Biochemist: The target is the clostridial protein that activates anaerobic ribonucleoside-triphosphate reductase, or possibly one domain of it. The starting binder is a 63-residue minibinder.

Target: MERNISYDNDDAVNVAGIVRESIVDGPGFRFVIFCQGCPHGCKACHNPDTHAFEENKLIGVDELFKSIMKPRLGKGVTFSGGEPFCQAVPFAKLGEKLKAAGIDILIFTGYEYEELIKMAKYNESIMRLIKTADYIVDGKYKEELRDLSLKFRGSSNQRIIDVKKTLEACQVVEAEF

Starting binder: MELTEEDKEILEVLKKHIRLKREGKPFGSIRQKIMTVEELKEIAIEVGKEYGISEEVVKKVIA

Computed backbone of the complex, before any changes:
């Protein structure tokens, strides 16, 4: 099988779905992009339709930005899906536009932050995307560690990472919500 | 206590989340499938409060 584990487009995200006003994907009402393609194979992943590395719907970064900027109840944006770090270039471009517009960004990832840092040594788009985020929720959902009393997480192994403080400290600093 | 038009829009979206959860229809993240209706209601109450809508009003609307 050829190694093409994500849809490779620098200016568009391969999107599985969008929710314009979610209350379960970060603070307040959030615009959520669910991307297509996930390498993690988590048993606990309840959105298996996002796992295949196949084209679903390509939406340009500029088109996504325009959609996000239309009137909404909340301002924040969440990158979720599948695995956003498998489409790091277009998400980083979108994230930079959103950051410049003063919009906060939360990223859900099945990677642990430490894994992302290792990946960033070999792929600069990983750090580029990390730097756009206000928060990263890292770690795979694990049914045996289920704890829904935790905000925005499903299991106790997952962390809400304050990205700015983490980069400044050069070690994980968890957010307080 | 008079609800603004924005308040009414917020309440309709909160109510929609509860309706979709009860119907087993998607409304957000994967995490949505593992939470109960009561857990979702608590989230809705917190969001309503964040946007200036009292817990009492939200509870009545999402009952």
């Amino acid at each position: 099988m050829e190694r093409n584990i994500s849809y490779d487009n620098d200016d568009a995200v391969n999107v599985a779905g969008i929710v314009r006003e979610s209350i379960v994907d970060g603070p307040g009402f959030r615009f959520v992009i669910f991307c297509q393609g996930c390498p993690h194979g988590c048993k606990a992943c309840h959105n298996p339709d996002t796992h295949a590395f196949e084209e679903n719907k390509l939406i340009g970064v500029d088109e996504l930005f325009k959609s996000i900027m239309k009137p909404r109840l909340g301002k924040g944006v969440t990158f979720s899906g599948g695995e956003p770090f498998c489409q790091a270039v277009p998400f980083a471009k979108l994230g930079e536009k959103l950051k410049a517009a003063g919009i906060d960004i939360l990223i859900f990832t099945g990677y642990e932050y430490e894994e992302l840092i290792k990946m960033a040594k070999y792929n600069e788009s990983i750090m580029r995307l990390i730097k756009t985020a206000d928060y990263i929720v890292d770690g795979k959902y694990k049914e045996e560690l289920r704890d829904l009393s935790l905000k925005f997480r499903g299991s106790s192994n997952q962390r809400i990472i304050d990205v700015k403080k983490t980069l400044e400290a050069c070690q994980v600093v968890e957010a307080e919500f | 206590m008079e609800l603004t038009e924005e308040d009414k829009e917020i309440l309709e979206v909160l109510k929609k989340h509860i309706r979709l959860k009860r119907e087993g229809k998607p409304f957000g993240s994967i995490r949505q499938k593992i939470m109960t209706v009561e857990e979702l209601k608590e989230i809705a109450i917190e969001v309503g409060k964040e946007y200036g809508i009292s817990e009492e009003v939200v509870k009545k609307v999402i009952a």

Where is the site?

Structural biologist: Mostly on loops: the target's E21 to F29, H46, N47, L73 and a stretch from Y141 to R153, plus F34 on a strand. All structures and binding effects here are computed, not measured.

Biochemist: Take the binder swaps L14->I/F27->L/S29->N.

Structural biologist: They are predicted to be neutral, so the start remains the incumbent. On helix 1, I14 loses the target's I23 and F29. In the loop, L27 shifts from target V24 to V19, while N29 still hydrogen-bonds to D25.

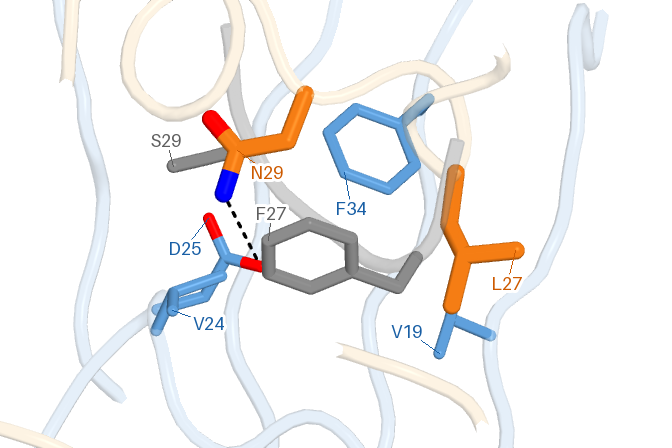
S29->N and F27->L near V19, V24, D25 and F34, with old side chains gray, new ones orange and target residues blue. Only one of the repeated predictions is pictured each time, with dashes for its possible hydrogen bonds; the text goes by what most predictions agree on, which may be fewer bonds.

Biochemist: What about G28->N/I34->L?

Structural biologist: The modelled interface improves, and this becomes the incumbent. Where loop glycine only grazed the target, N28 rests against its F34. On helix 2, L34 trades target H46 for contact with R146, keeping Y141, L148 and the backbone hydrogen bond to R146. Either swap could be responsible.

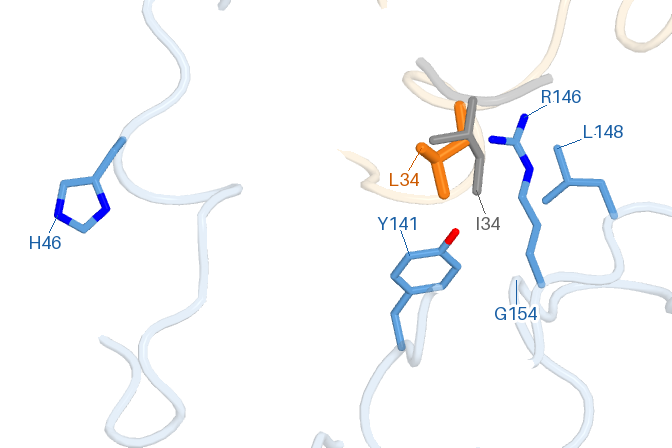
I34->L beside target H46, Y141, R146 and L148.

Biochemist: And R31->L/E46->D?

Structural biologist: The pair is predicted to be tolerated, leaving the incumbent in place. On helix 2, leucine gives up arginine's hydrogen bonds to the target backbone at L148, L150 and R153, but keeps touching F152 and R153 and adds F108, perhaps in compensation. Binder position 46 has no lasting contact either way.

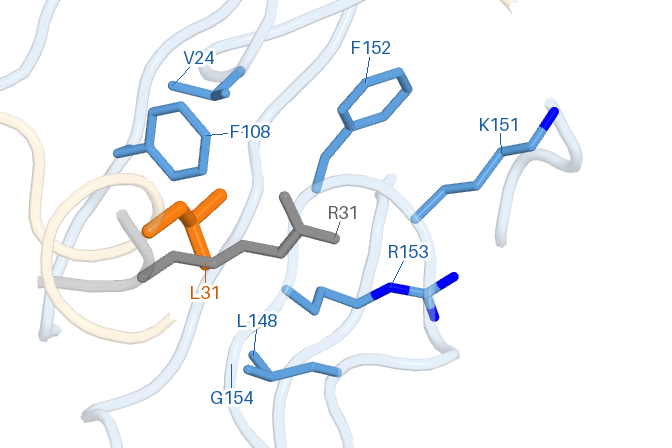
R31->L among target F108, L148, F152 and R153.

Biochemist: How does E6->R/F27->A/Y51->K fare?

Structural biologist: Predicted binding is essentially unchanged, and so is the incumbent. R6 on helix 1 and K51 on helix 3 both hydrogen-bond to the backbone of target L73, and K51 retains tyrosine's contact with F29. That may offset A27 losing target V19.

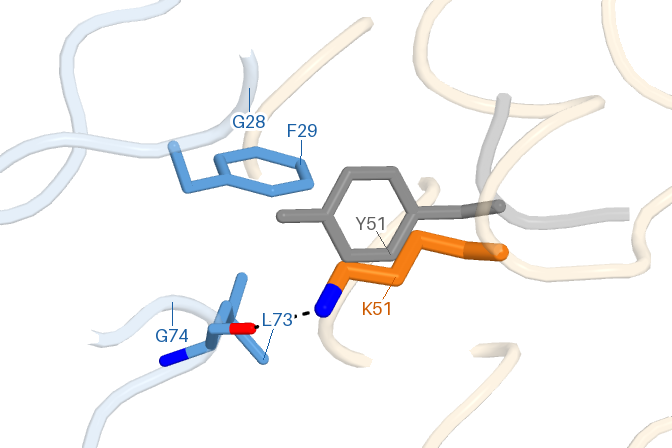
Y51->K near target F29 and L73.

Biochemist: What does I10->V/K33->D do?

Structural biologist: Predicted binding is weaker. On helix 1, V10 still meets target F29 and L73, and on helix 2, position 33 is marginal before and after. Binder S29 loses target F34, but that also happens in the neutral step just before, so the contacts explain little.

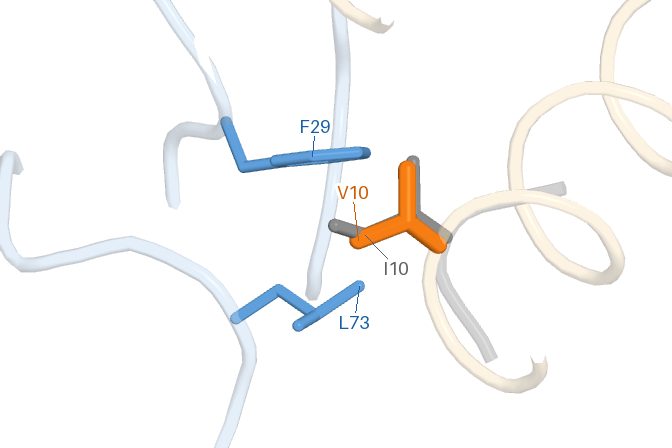
I10->V against target F29 and L73.

Biochemist: Consider E9->A/H17->F/F27->D.

Structural biologist: This step is predicted to be deleterious. H17, on helix 1, hydrogen-bonds to the target backbone at E21 and I23; phenylalanine touches I23 and V24 but cannot make those bonds. A9 largely loses target L73, and D27 puts a charge against nonpolar V19. Each could contribute.

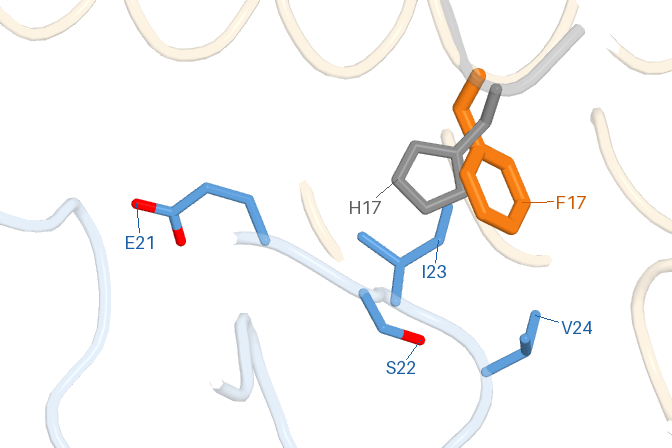
H17->F beside target E21, S22, I23 and V24.

Biochemist: And F27->M/I30->T/A44->V?

Structural biologist: The modelled interface deteriorates. M27 keeps target V19, and V44 on helix 3 gains I23. On helix 2, however, the smaller, polar T30 loses isoleucine's contacts with target A44 and Y141, a plausible cost.

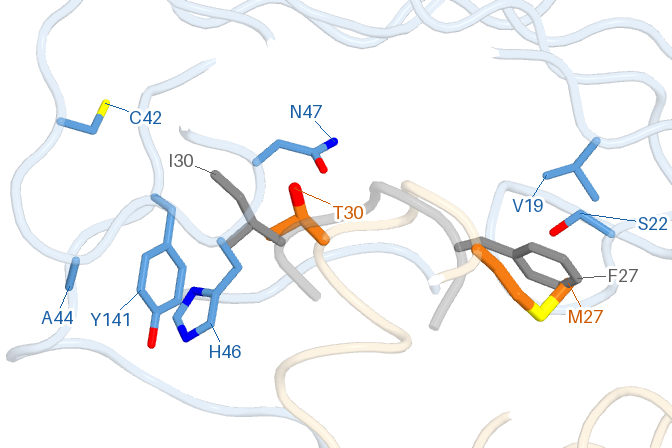
F27->M and I30->T near target V19, A44, H46, N47 and Y141.

Biochemist: What happens with V13->A/H17->F?

Structural biologist: It is predicted to destabilize the complex severely. F17 again forfeits histidine's hydrogen bonds. A13 keeps target F29 but loses L73, as do the binder's E9 and I10, suggesting that helix 1 sits less snugly.

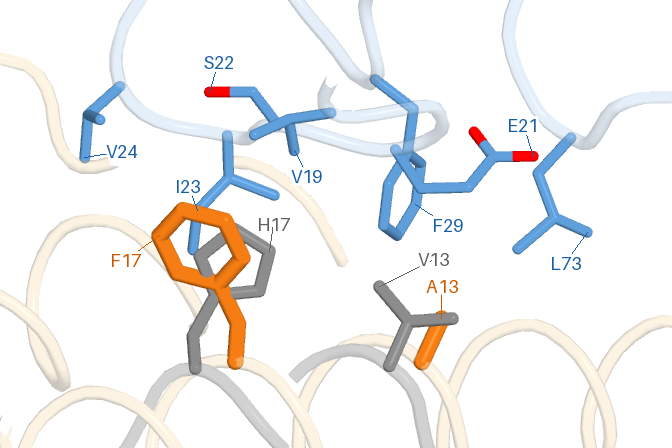
H17->F and V13->A near target E21, I23, F29 and L73.

Biochemist: How about G24->V/K33->F/V47->I?

Structural biologist: Predicted binding is much weaker, which the contacts hardly explain. On helix 3, I47 keeps target I23 and F29 and adds G28, while binder positions 24 and 33 remain peripheral. Replacing a loop glycine with valine might strain the binder's turn.

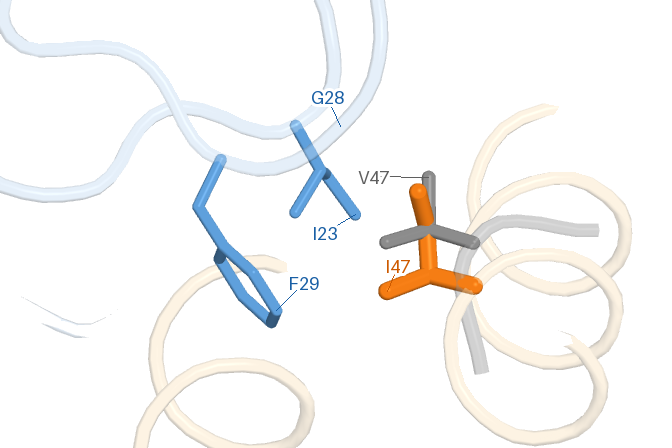
V47->I against target I23, G28 and F29.

Biochemist: And L14->M/K25->E/E50->K?

Structural biologist: The combination is predicted to be damaging. M14 loses leucine's hold on target I23 and only brushes F29, but I14 lost both without penalty. The charge reversals, in the loop and helix 3, make little target contact, so the cause is unclear.

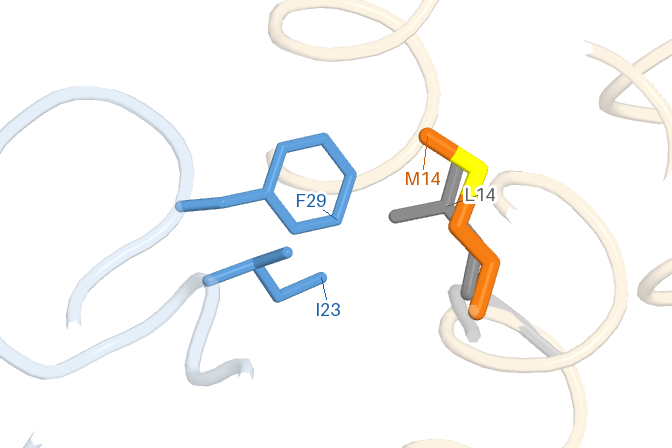
L14->M near target I23 and F29.

Biochemist: What of K25->W/R31->I?

Structural biologist: The modelled interface deteriorates. W25 finds no stable partner. I31 keeps target F152 and R153 but drops arginine's hydrogen bonds, and binder L34 loses its bond to R146. Since leucine was tolerated at 31, isoleucine's branching near the backbone, its lack of an F108 contact or the tryptophan may matter.

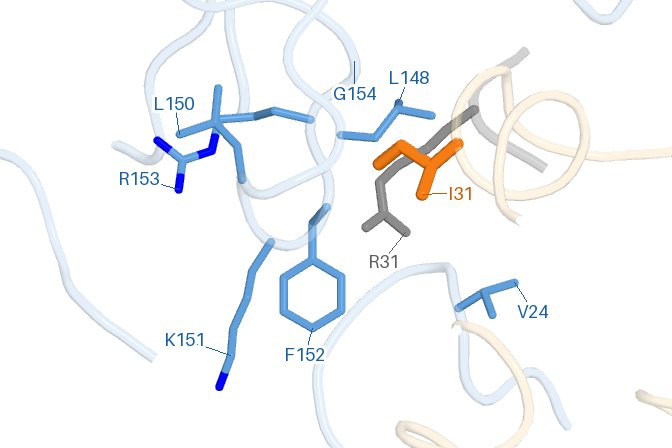
R31->I beside target L148, L150, F152 and R153.

Biochemist: Take P26->L/I43->N.

Structural biologist: These swaps are predicted to be strongly deleterious. On helix 3, N43 replaces nonpolar contact with target I23 by a hydrogen bond to its backbone, probably a poor trade. Binder position 26 has little contact either way, though losing proline could loosen the loop.

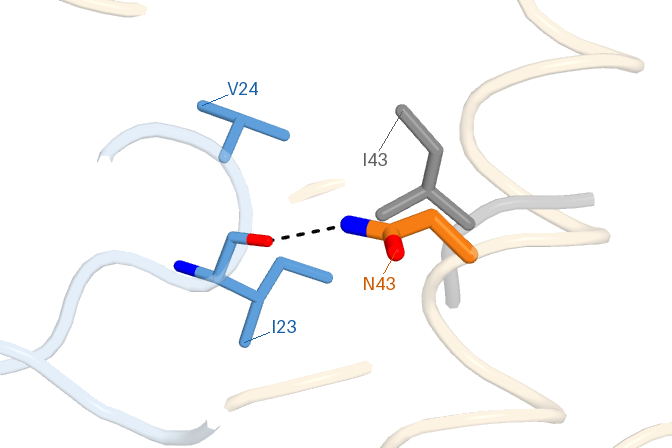
I43->N beside target I23 and V24.

Biochemist: And L14->F/Q32->M/V47->L?

Structural biologist: This step is predicted to stabilize the complex and becomes the incumbent. F14 and L47 keep target I23 and F29, with L47 adding G28; the larger side chains may fill this nonpolar patch better. Binder F27 gains target S22 and F34, although M32 on helix 2 eases off V24 and H17 loses its bond to E21. No swap can be credited alone.

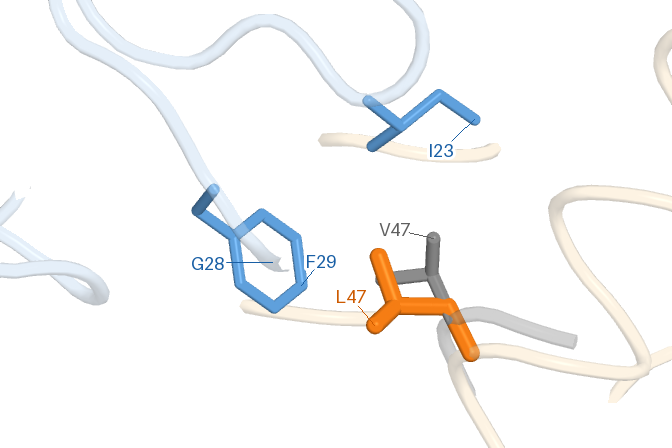
V47->L against target I23, G28 and F29.

Biochemist: What about L20->I/N28->K/I30->P?

Structural biologist: Predicted binding is weaker. Binder position 20 stays off the interface, and K28 keeps target F34 and the backbone bond to N47. P30 loses firm contact with target H46 and Y141 and may distort helix 2. Binder F27 also leaves target S22, V24 and F34.

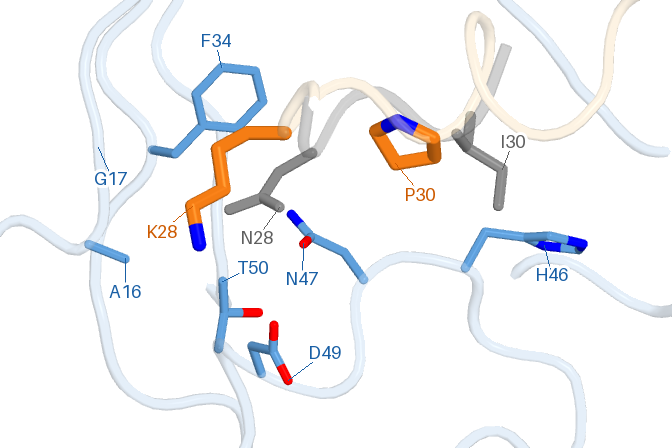
N28->K and I30->P near target G17, F34, H46 and N47.

Biochemist: How does N28->I/M32->K do?

Structural biologist: The modelled interface deteriorates sharply. I28 keeps target F34 and the backbone bond to N47, and K32 reaches V24. But binder F27 loses target V19, S22 and V24, suggesting that the loop shifts.

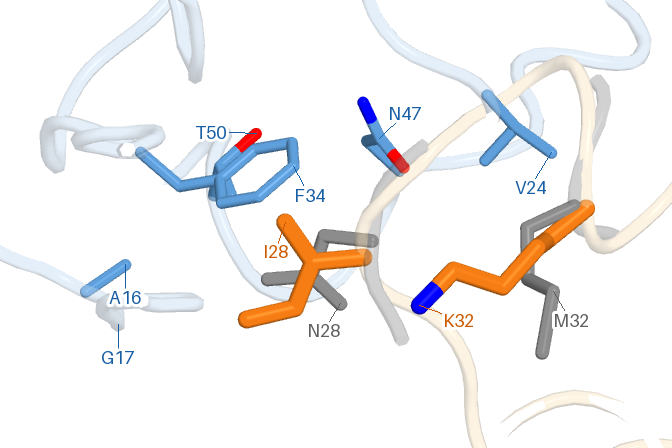
N28->I and M32->K near target G17, V24, F34 and N47.

Biochemist: And L34->I/A44->F?

Structural biologist: The pair is predicted to be highly damaging. I34 exchanges target H46 for G154, and F44 presses against I23. Despite a new salt bridge from binder E39 to target R146, helix 1 loses contacts with L73, F29 and S22. The start also had isoleucine at 34, so crowding by phenylalanine is my suspicion.

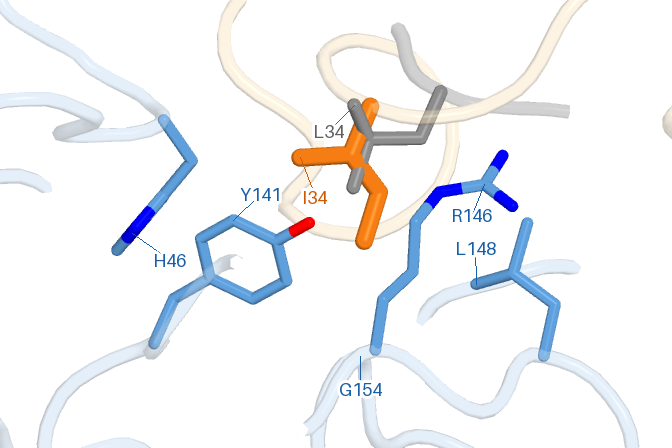
L34->I among target H46, Y141, R146, L148 and G154.

Biochemist: What does N28->D/L47->F give?

Structural biologist: It is predicted to destabilize the complex. D28 keeps the backbone bond to target N47 but loses F34, and binder F27 loses S22 and V24. F47 has leucine's partners, yet binder F14 loses target F29, perhaps displaced by the new ring.

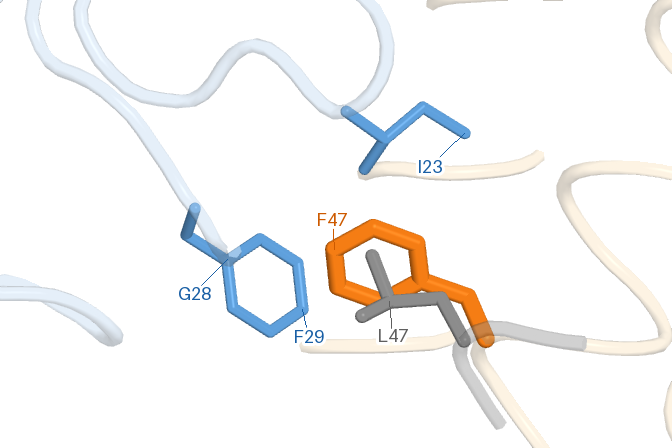
L47->F against target I23, G28 and F29.

Biochemist: Which design is best overall?

Structural biologist: The one carrying G28->N/I34->L and L14->F/Q32->M/V47->L. Its predicted binding is far stronger than the start's, with a confidently modelled interface.

Final binder: MELTEEDKEILEVFKKHIRLKREGKPFNSIRMKLMTVEELKEIAIELGKEYGISEEVVKKVIA

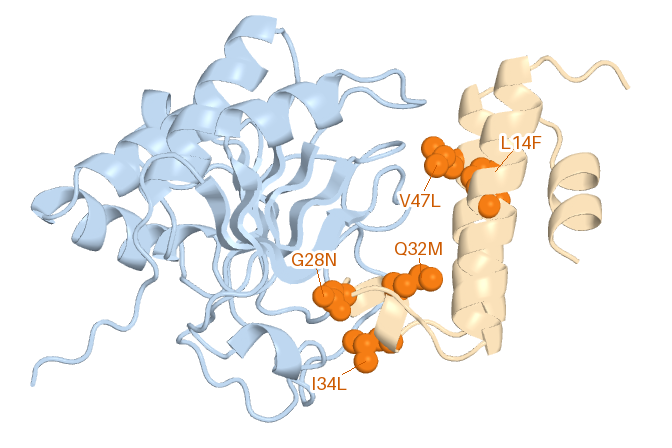
The whole final complex, target pale blue and binder pale orange, with side chains that differ from the start as orange spheres.

Biochemist: So what does this target want?

Structural biologist: The predictions favor nonpolar cover for its I23, F29 and L73, from binder I10, V13, F14, I43 and L47, with H17 hydrogen-bonding to the I23 backbone. In the binder loop, they favor N28 against target F34 and N47, and a small polar residue at 29 for D25. On helix 2, nonpolar I30 and L34 cover target H46 and Y141, while arginine or leucine at 31 meets F152 and R153.

They disfavor phenylalanine at binder 17 or 47, alanine at 13, asparagine at 43, threonine or proline at 30, enlarging 44, and replacing G24, P26 or N28. Those swaps all come in combinations, so each warning is an inference.